Q: The target is a type II toxin-antitoxin system RelE/ParE family toxin from Hyphomicrobiales.

Target sequence: MNIRFSNAARRGLKAMPAKDQAAMVAKLIRYTDNGEGDVVKLTDQPGYRLRHGNSRAVFELIDGIYVIKVAHRREVYR

Starting nanobody, numbered sequentially along the chain: QVQLVESGGGSVQAGGSLRLSCAASGTLDSNYIVGWFRQAPGKEREGVAALFLANGATYYADSVKGRFTVSLDNAKNTVYLQMNSLKPEDTALYYCAALRIRDTDDEIIITYGYWGQGTQVTVSA

Predicted complex (target, then binder):
């Protein structure tokens, strides 16, 4: 099982402090392993959202996890 | 290729400490994340700690934060999980895994790579 980040998601992740980058990645790993995490299904578009603090990862379940976007909660709606 | 062997499990009374080892047969370079996972009987496996070898960043699940510490001994090519203030609910089979990160200018890919066989930890009340 793989976790892939789009170019946009990579840029969003790298914009976070290193500790938050590690936490977001570790939470995605936990979710792929056993479905554990603060994850909700999106209602107005395909995919899911995982929360870490004020940051969000939007992803789809396509041959593992494909992370579309990582952003602050105020910016994730863009 | 990297192969992993866990050791250091055993029985201890509540409040005690144990140190688990995850010895790697190949080099664990900066392209790896080493994760510690545990599975109690009748429960799903859960990730409890991670060490990012690129920069030394760590992650701990809330259930173990403040009690468990992950570290690396480069000379021995071994990752440790120091477990303090152990509780009966920490009883589980503990695994380490090495996940490979490919981080390019265009994308990040994390591939599940190598798993150990597990080492049993039993904490008596």
């Amino acid at each position: 099982m793989n976790i892939r980040f789009s170019n946009a998601a990579r840029r969003g992740l790298k914009a976070m402090p290193a500790k938050d980058q590690a936490a977001m990645v570790a939470k995605l790993i936990r979710y792929t392993d056993n479905g554990e995490g603060d994850v909700v299904k999106l209602t107005d578009q395909p995919g899911y959202r995982l929360r870490h603090g004020n940051s969000r990862a939007v992803f789809e379940l396509i041959d593992g996890i494909y992370v579309i976007k990582v952003a602050h909660r105020r910016e994730v709606y863009r | 290729q990297v192969q992993l062997v866990e050791s250091g499990g055993g029985s201890v009374q509540a409040g005690g400490s144990l140190r688990l080892s995850c010895a790697a047969s190949g080099t664990l370079d900066s392209n790896y994340i080493v994760g510690w996972f545990r599975q109690a009987p009748g429960k799903e496996r859960e990730g409890v700690a991670a060490l990012f070898l690129a920069n030394g960043a760590t992650y701990y699940a809330d259930s173990v934060k403040g009690r468990f510490t992950v570290s690396l001994d480069n000379a021995k090519n071994t990752v440790y999980l120091q477990m303090n203030s152990l509780k009966p609910e920490d009883t589980a089979l503990y695994y380490c895994a090495a996940l490979r990160i490919r981080d390019t200018d265009d994308e990040i890919i994390i591939t599940y790579g190598y798993w150990g066989q597990g080492t049993q930890v039993t904490v008596s009340a």

A: All structures and binding effects discussed here are predictions, not measurements.

Q: Does Y59F with I110T give stronger binding than the starting nanobody has?

A: No, predicted binding weakens sharply, and the start remains the current lead. Y59 in CDR2 rests against target A26 and K27 and hydrogen-bonds to target R30, while I110 in CDR3 pairs its backbone with that of target I3. Phenylalanine lacks tyrosine's hydroxyl, and threonine is smaller and more polar than isoleucine. Either could matter, but the candidate has no reliable bound structure to inspect.

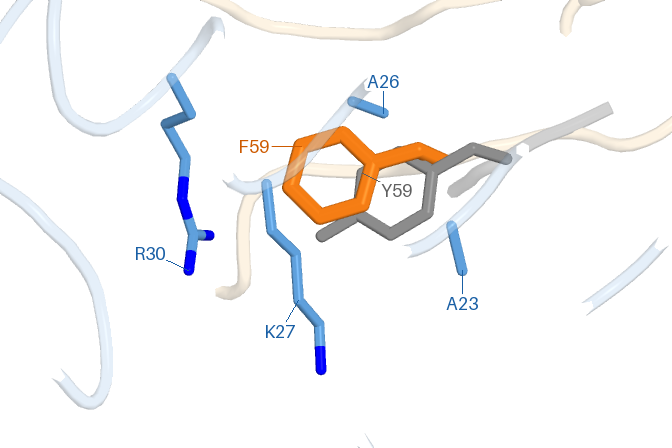
Y59F, with the old side chain in gray, the new one in orange, and target A23, A26, K27 and R30 in blue. Only one of the repeated predictions is pictured each time, with dashes for its possible hydrogen bonds; a bond that most other predictions lack is treated as absent in the text.

Q: Is F52L with N55D a gain or a loss for binding?

A: Seemingly a large loss, with no dependable placement predicted. In CDR2, F52 lies against the helical target residues A22 and V25, whereas N55 only grazes target A18. Leucine may cover that nonpolar patch less well than an aromatic ring, though the added negative charge could also contribute.

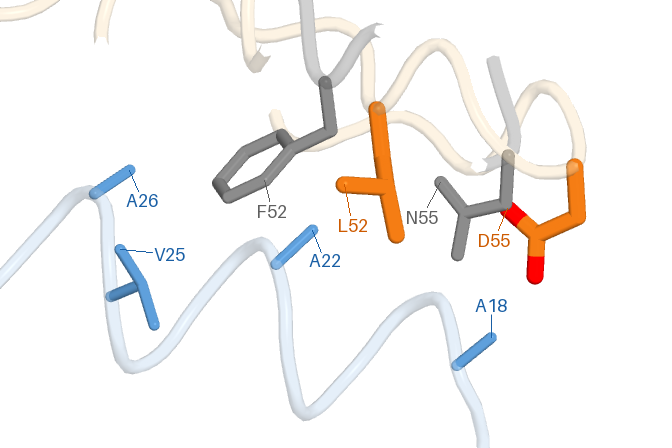
F52L and N55D beside target A18, A22, V25 and A26.

Q: Tell me if I33M with N55E compromises binding.

A: Yes, modelled binding is badly compromised. I33 in CDR1 lightly brushes target V25 and I29, and N55 does the same at target A18. The candidate settles into no convincing complex, and such faint original contacts do not explain so large a drop.

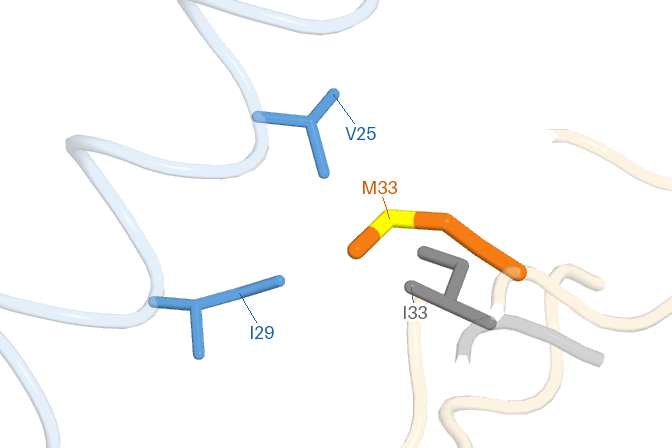
I33M near target V25 and I29.

Q: Does the candidate with D105N and Y112Q outperform the current lead?

A: Yes, it is predicted to outperform it and becomes the current lead. In CDR3, D105 has a backbone hydrogen bond to target R10, while N105 merely skims target N7 and R10. Y112 sits against target M1 and hydrogen-bonds to target T32 and the backbone of target I29, while Q112 just reaches target N2. Binder T111 gains packing against that same N2. With contacts mostly lost, the improvement has no clear structural explanation, and neither mutation can take sole credit.

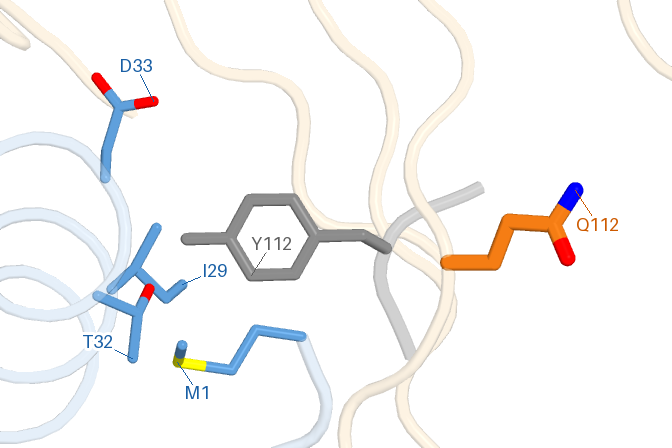
Y112Q among target M1, I29, T32 and D33.

Q: Does adding I33F and D106P improve affinity?

A: No, expected affinity drops steeply, and no trustworthy complex emerges. D106 shares a main-chain hydrogen bond with target N7. Proline has no amide hydrogen and restricts the backbone, so it may distort this stretch of CDR3. Phenylalanine might also crowd the spot where I33 approaches target V25 and I29.

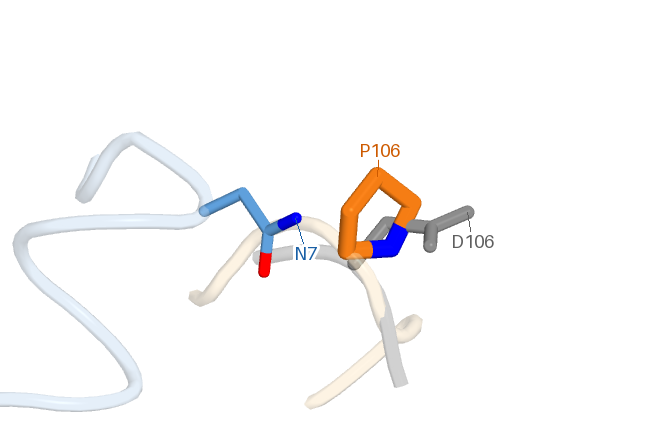
D106P next to target N7.

Q: Is binding lower or higher after I33V and I108P?

A: Much lower, by prediction, with the nanobody's placement left uncertain. I108 pairs its backbone with target F5 and presses against target F5 and R10. Proline could disrupt both the pairing and the packing. That makes it a likelier cause than trimming the lightly engaged I33, although the two are not separated here.

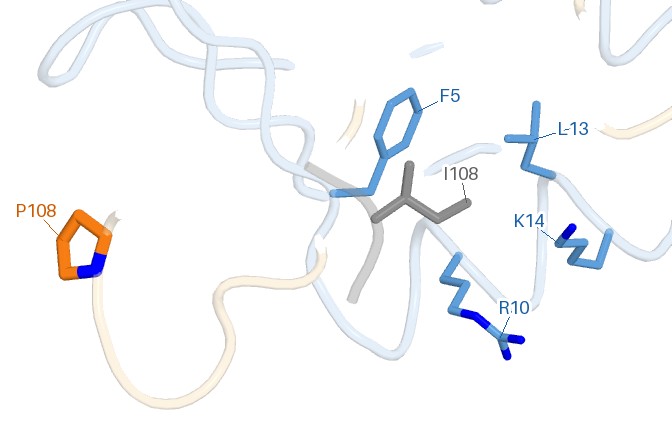
I108P, overlaid on the earlier design's pose, with target F5, R10, L13 and K14.

Q: Do A57V and Y59M bring about stronger binding than that of the current lead?

A: No, computed binding weakens greatly, leaving no credible bound arrangement. In the current lead, A57 grazes target A22, and Y59 lies along target A23, A26 and K27 while hydrogen-bonding to target R30. Methionine, like phenylalanine earlier, is a poor substitute for that polar contact. The branched valine may also fit awkwardly beside the helix.

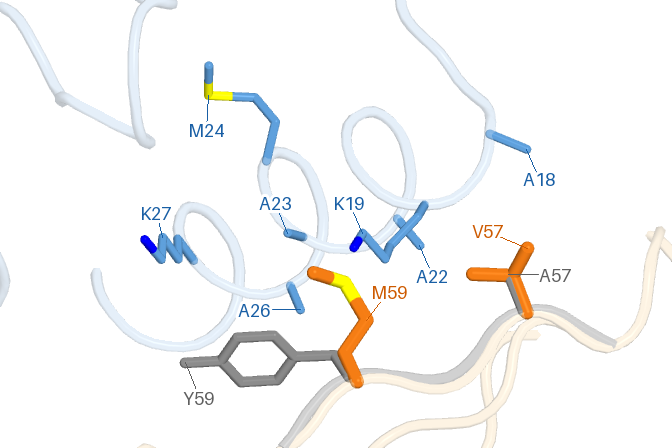
Y59M and A57V, overlaid on the earlier design's pose, along target A18, A22, A23, A26 and K27.

Q: Would you call D103E with T111R a gain or a loss?

A: Seemingly a heavy loss in predicted binding. D103 forms salt bridges with target R10 and K14, but E103 keeps only the one to K14. Binder T104 also loses its backbone hydrogen bond to target R10. T111 packs against target N2, whereas R111 only brushes target M1 and N2. Glutamate preserves the charge, so its extra length may be what spoils the double bridge, but the looser contact at 111 could share the blame.

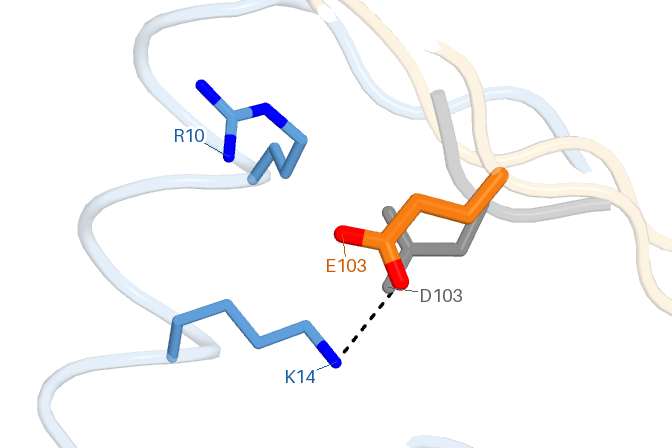
D103E facing target R10 and K14.

Q: Tell me whether I33V with N105Y compromises binding.

A: Yes, binding is predicted to suffer. V33 keeps a faint contact with target I29 but no longer reaches target V25. Y105 skims target N7 and R10 just as N105 does, so its ring adds no firm contact. The shorter side chain at 33 may cost some nonpolar coverage, though these small differences explain little.

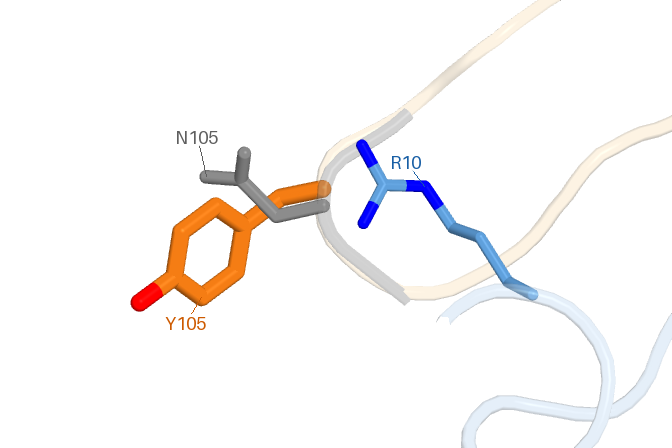
N105Y close to target R10.

Q: Does the F52I and D106T candidate outperform the current lead?

A: No, it underperforms in modelled binding. F52 covers target A22 and V25, while I52 holds only A22. T106 preserves the main-chain bond to target N7. Elsewhere, binder A57 and Y59 gain packing on target A18 and A22 respectively, and N105 gains a backbone bond to target R10, but binder F37 comes off target D33. Taken with the earlier leucine, this suggests that the ring at 52 suits the helix better than a branched aliphatic chain.

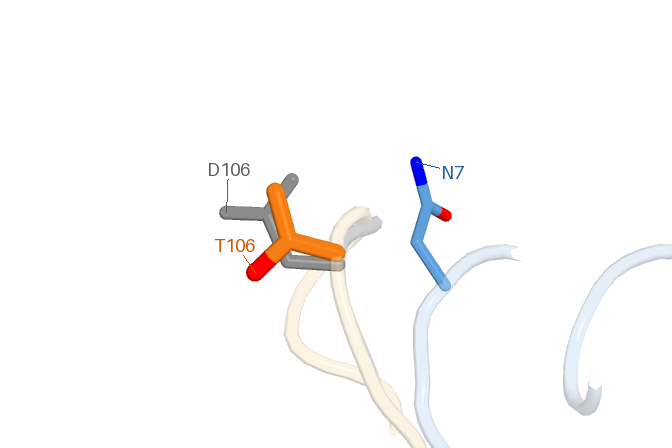
D106T alongside target N7.

Q: Can you say whether I108L with I110Y improves affinity?

A: It does not: computed affinity falls a long way, and the binding mode is unresolved. These isoleucines pair their backbones with target F5 and I3, along a strand. Isoleucine's beta branching favors such an extended conformation, and neither replacement has it. Tyrosine's bulk may be a further obstacle.

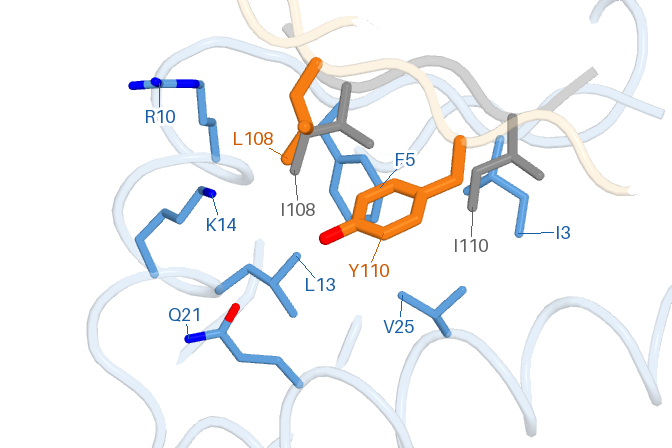
I108L and I110Y with target I3, F5, R10, L13 and V25.

Q: After Y59I and I108K, is binding lower or higher?

A: Far lower in the prediction, which offers no reliable complex. Isoleucine cannot reproduce the side-chain hydrogen bond from Y59 to target R30. Lysine brings a positive charge to where I108 nestles against target F5 and the positively charged R10. Either change could plausibly unseat the nanobody.

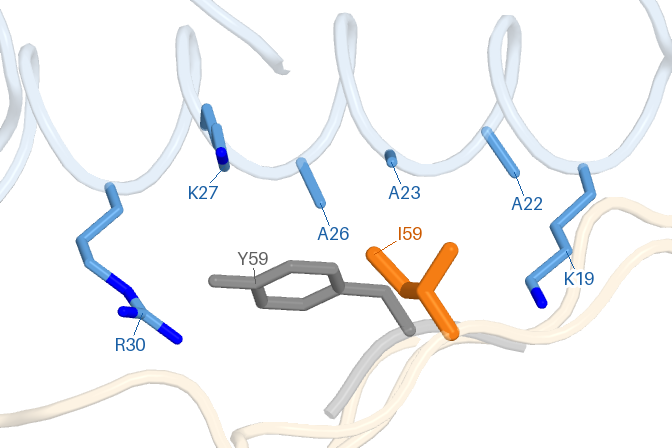
Y59I beside target A22, A23, A26, K27 and R30.

Q: Do L99Y and I109E produce stronger binding than that of the current lead?

A: Yes, stronger binding is predicted, and both join D105N and Y112Q in the current lead. Y99 rests on target I29 as L99 does, and E109 keeps the packing that I109 has against target R4. Binder I33 now sits firmly on target I29. Q112 gains packing on target M1 and a backbone bond to target N2, while T111 loses its packing there. Glutamate may complement the arginine's charge, although no salt bridge appears, and the gain belongs to the pair.

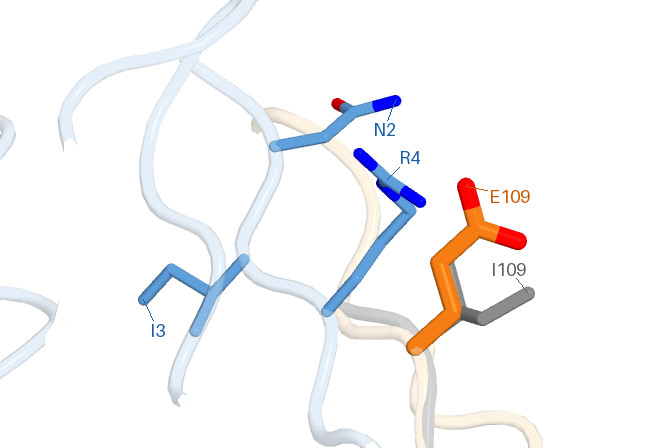
I109E near target N2, I3 and R4.

Q: Is T104Q with I110T a gain or a loss, in your view?

A: Seemingly a severe loss of predicted binding, with no well-defined position on the target. In the current lead, T104 has a backbone bond to target R10 and I110 pairs with target I3. Threonine keeps the beta branching at 110, yet both candidates carrying it fare badly. Isoleucine's nonpolar surface may therefore matter too, though I110T never appears alone.

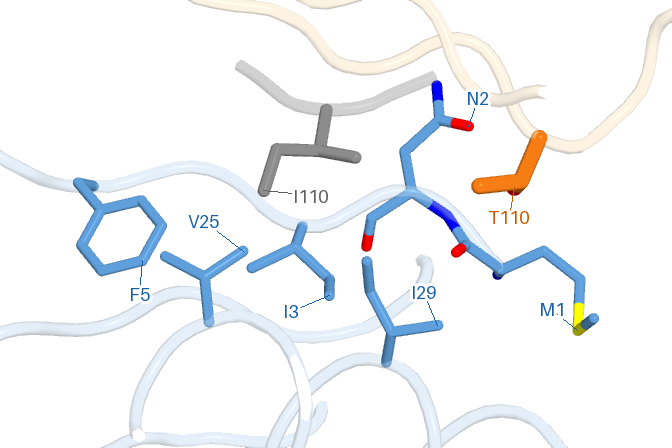
I110T, overlaid on the earlier design's pose, with target I3, F5, V25 and I29.

Q: Tell me if Y59H with T104Q compromises binding.

A: It doesn't; it strengthens predicted binding, and both mutations enter the current lead. H59 gives up tyrosine's packing on target K27 but keeps target A23 and A26, along with the hydrogen bond to target R30. Q104 loses threonine's backbone bond to target R10 and makes no lasting contact, while framework G47 gains a backbone bond to target E36. Histidine offers both a ring and a hydrogen-bonding group, which may distinguish it from phenylalanine, methionine and isoleucine here. Neither mutation is isolated, but tolerance of T104Q points further toward I110T as the previous candidate's problem.

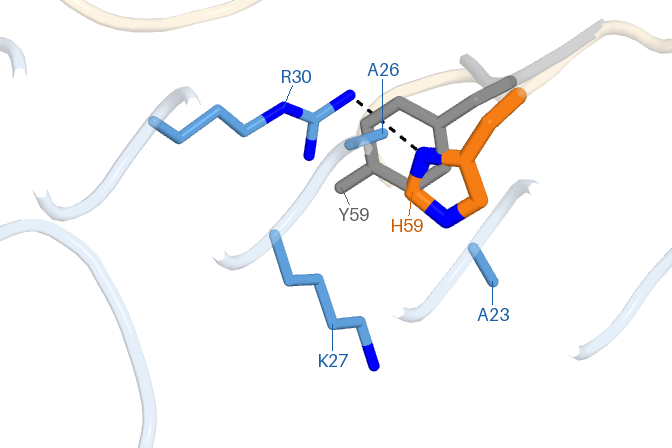
Y59H against target A23, A26, K27 and R30.

Q: Does the candidate with E107L and I108E outperform the current lead?

A: No, it is expected to bind less well. E107 only brushes target F5, N7 and R10, whereas L107 packs against F5. E108 retains the backbone pairing with target F5 but loses isoleucine's packing on F5 and R10. Binder D103 also loses its salt bridges to target R10 and K14. A new bridge from D106 to target K14, plus packing of E109 on target N2 and I110 on target F5, apparently fails to compensate.

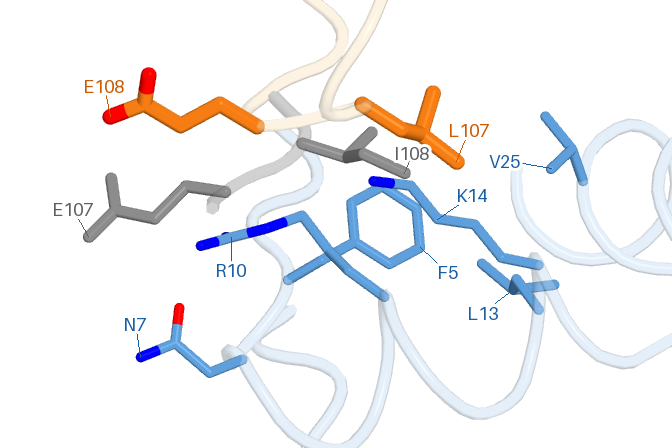
I108E and E107L among target F5, N7, R10, L13 and K14.

Q: Which design is best overall?

A: It carries Y59H, L99Y, T104Q, D105N, I109E and Y112Q. It is predicted to bind far better than the start, with a confidently modelled interface.

Final sequence: QVQLVESGGGSVQAGGSLRLSCAASGTLDSNYIVGWFRQAPGKEREGVAALFLANGATHYADSVKGRFTVSLDNAKNTVYLQMNSLKPEDTALYYCAAYRIRDQNDEIEITQGYWGQGTQVTVSA

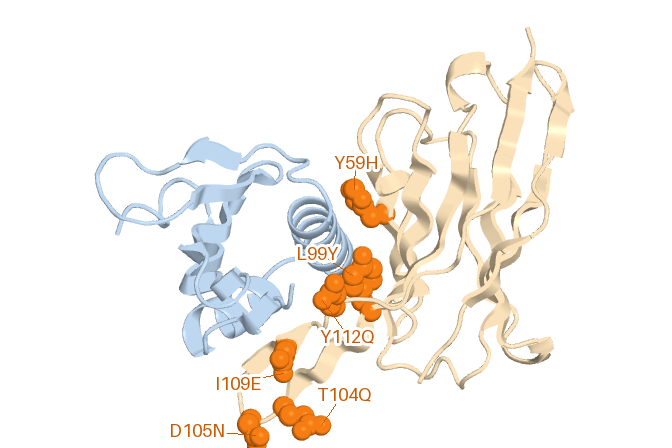
The whole final complex, with the target in pale blue, the binder in pale orange and side chains that differ from the start as orange spheres.

Q: What does this target want from a binder?

A: The predictions favor a CDR3 that pairs with the target strand at I3 and F5, using nonpolar, beta-branched isoleucines at binder positions 108 and 110. They also favor a short acidic side chain, D103, bridging target R10 and K14. Along the target helix, they favor F52 over target A22 and V25, a hydrogen-bonding ring at 59 reaching target R30, and I33 and Y99 against target I29. Polar residues are accommodated at binder positions 104, 105, 109 and 112, with E109 against target R4 and Q112 at the target's N-terminus.

The predictions argue against proline at binder positions 106 or 108, charge at 108, changing either isoleucine's shape, lengthening D103, removing the ring at 52 and losing the hydrogen bond at 59. Candidates that alter I33 or put an acid at 55 also do worse. Because every mutation comes paired with another, each single-position preference remains an inference.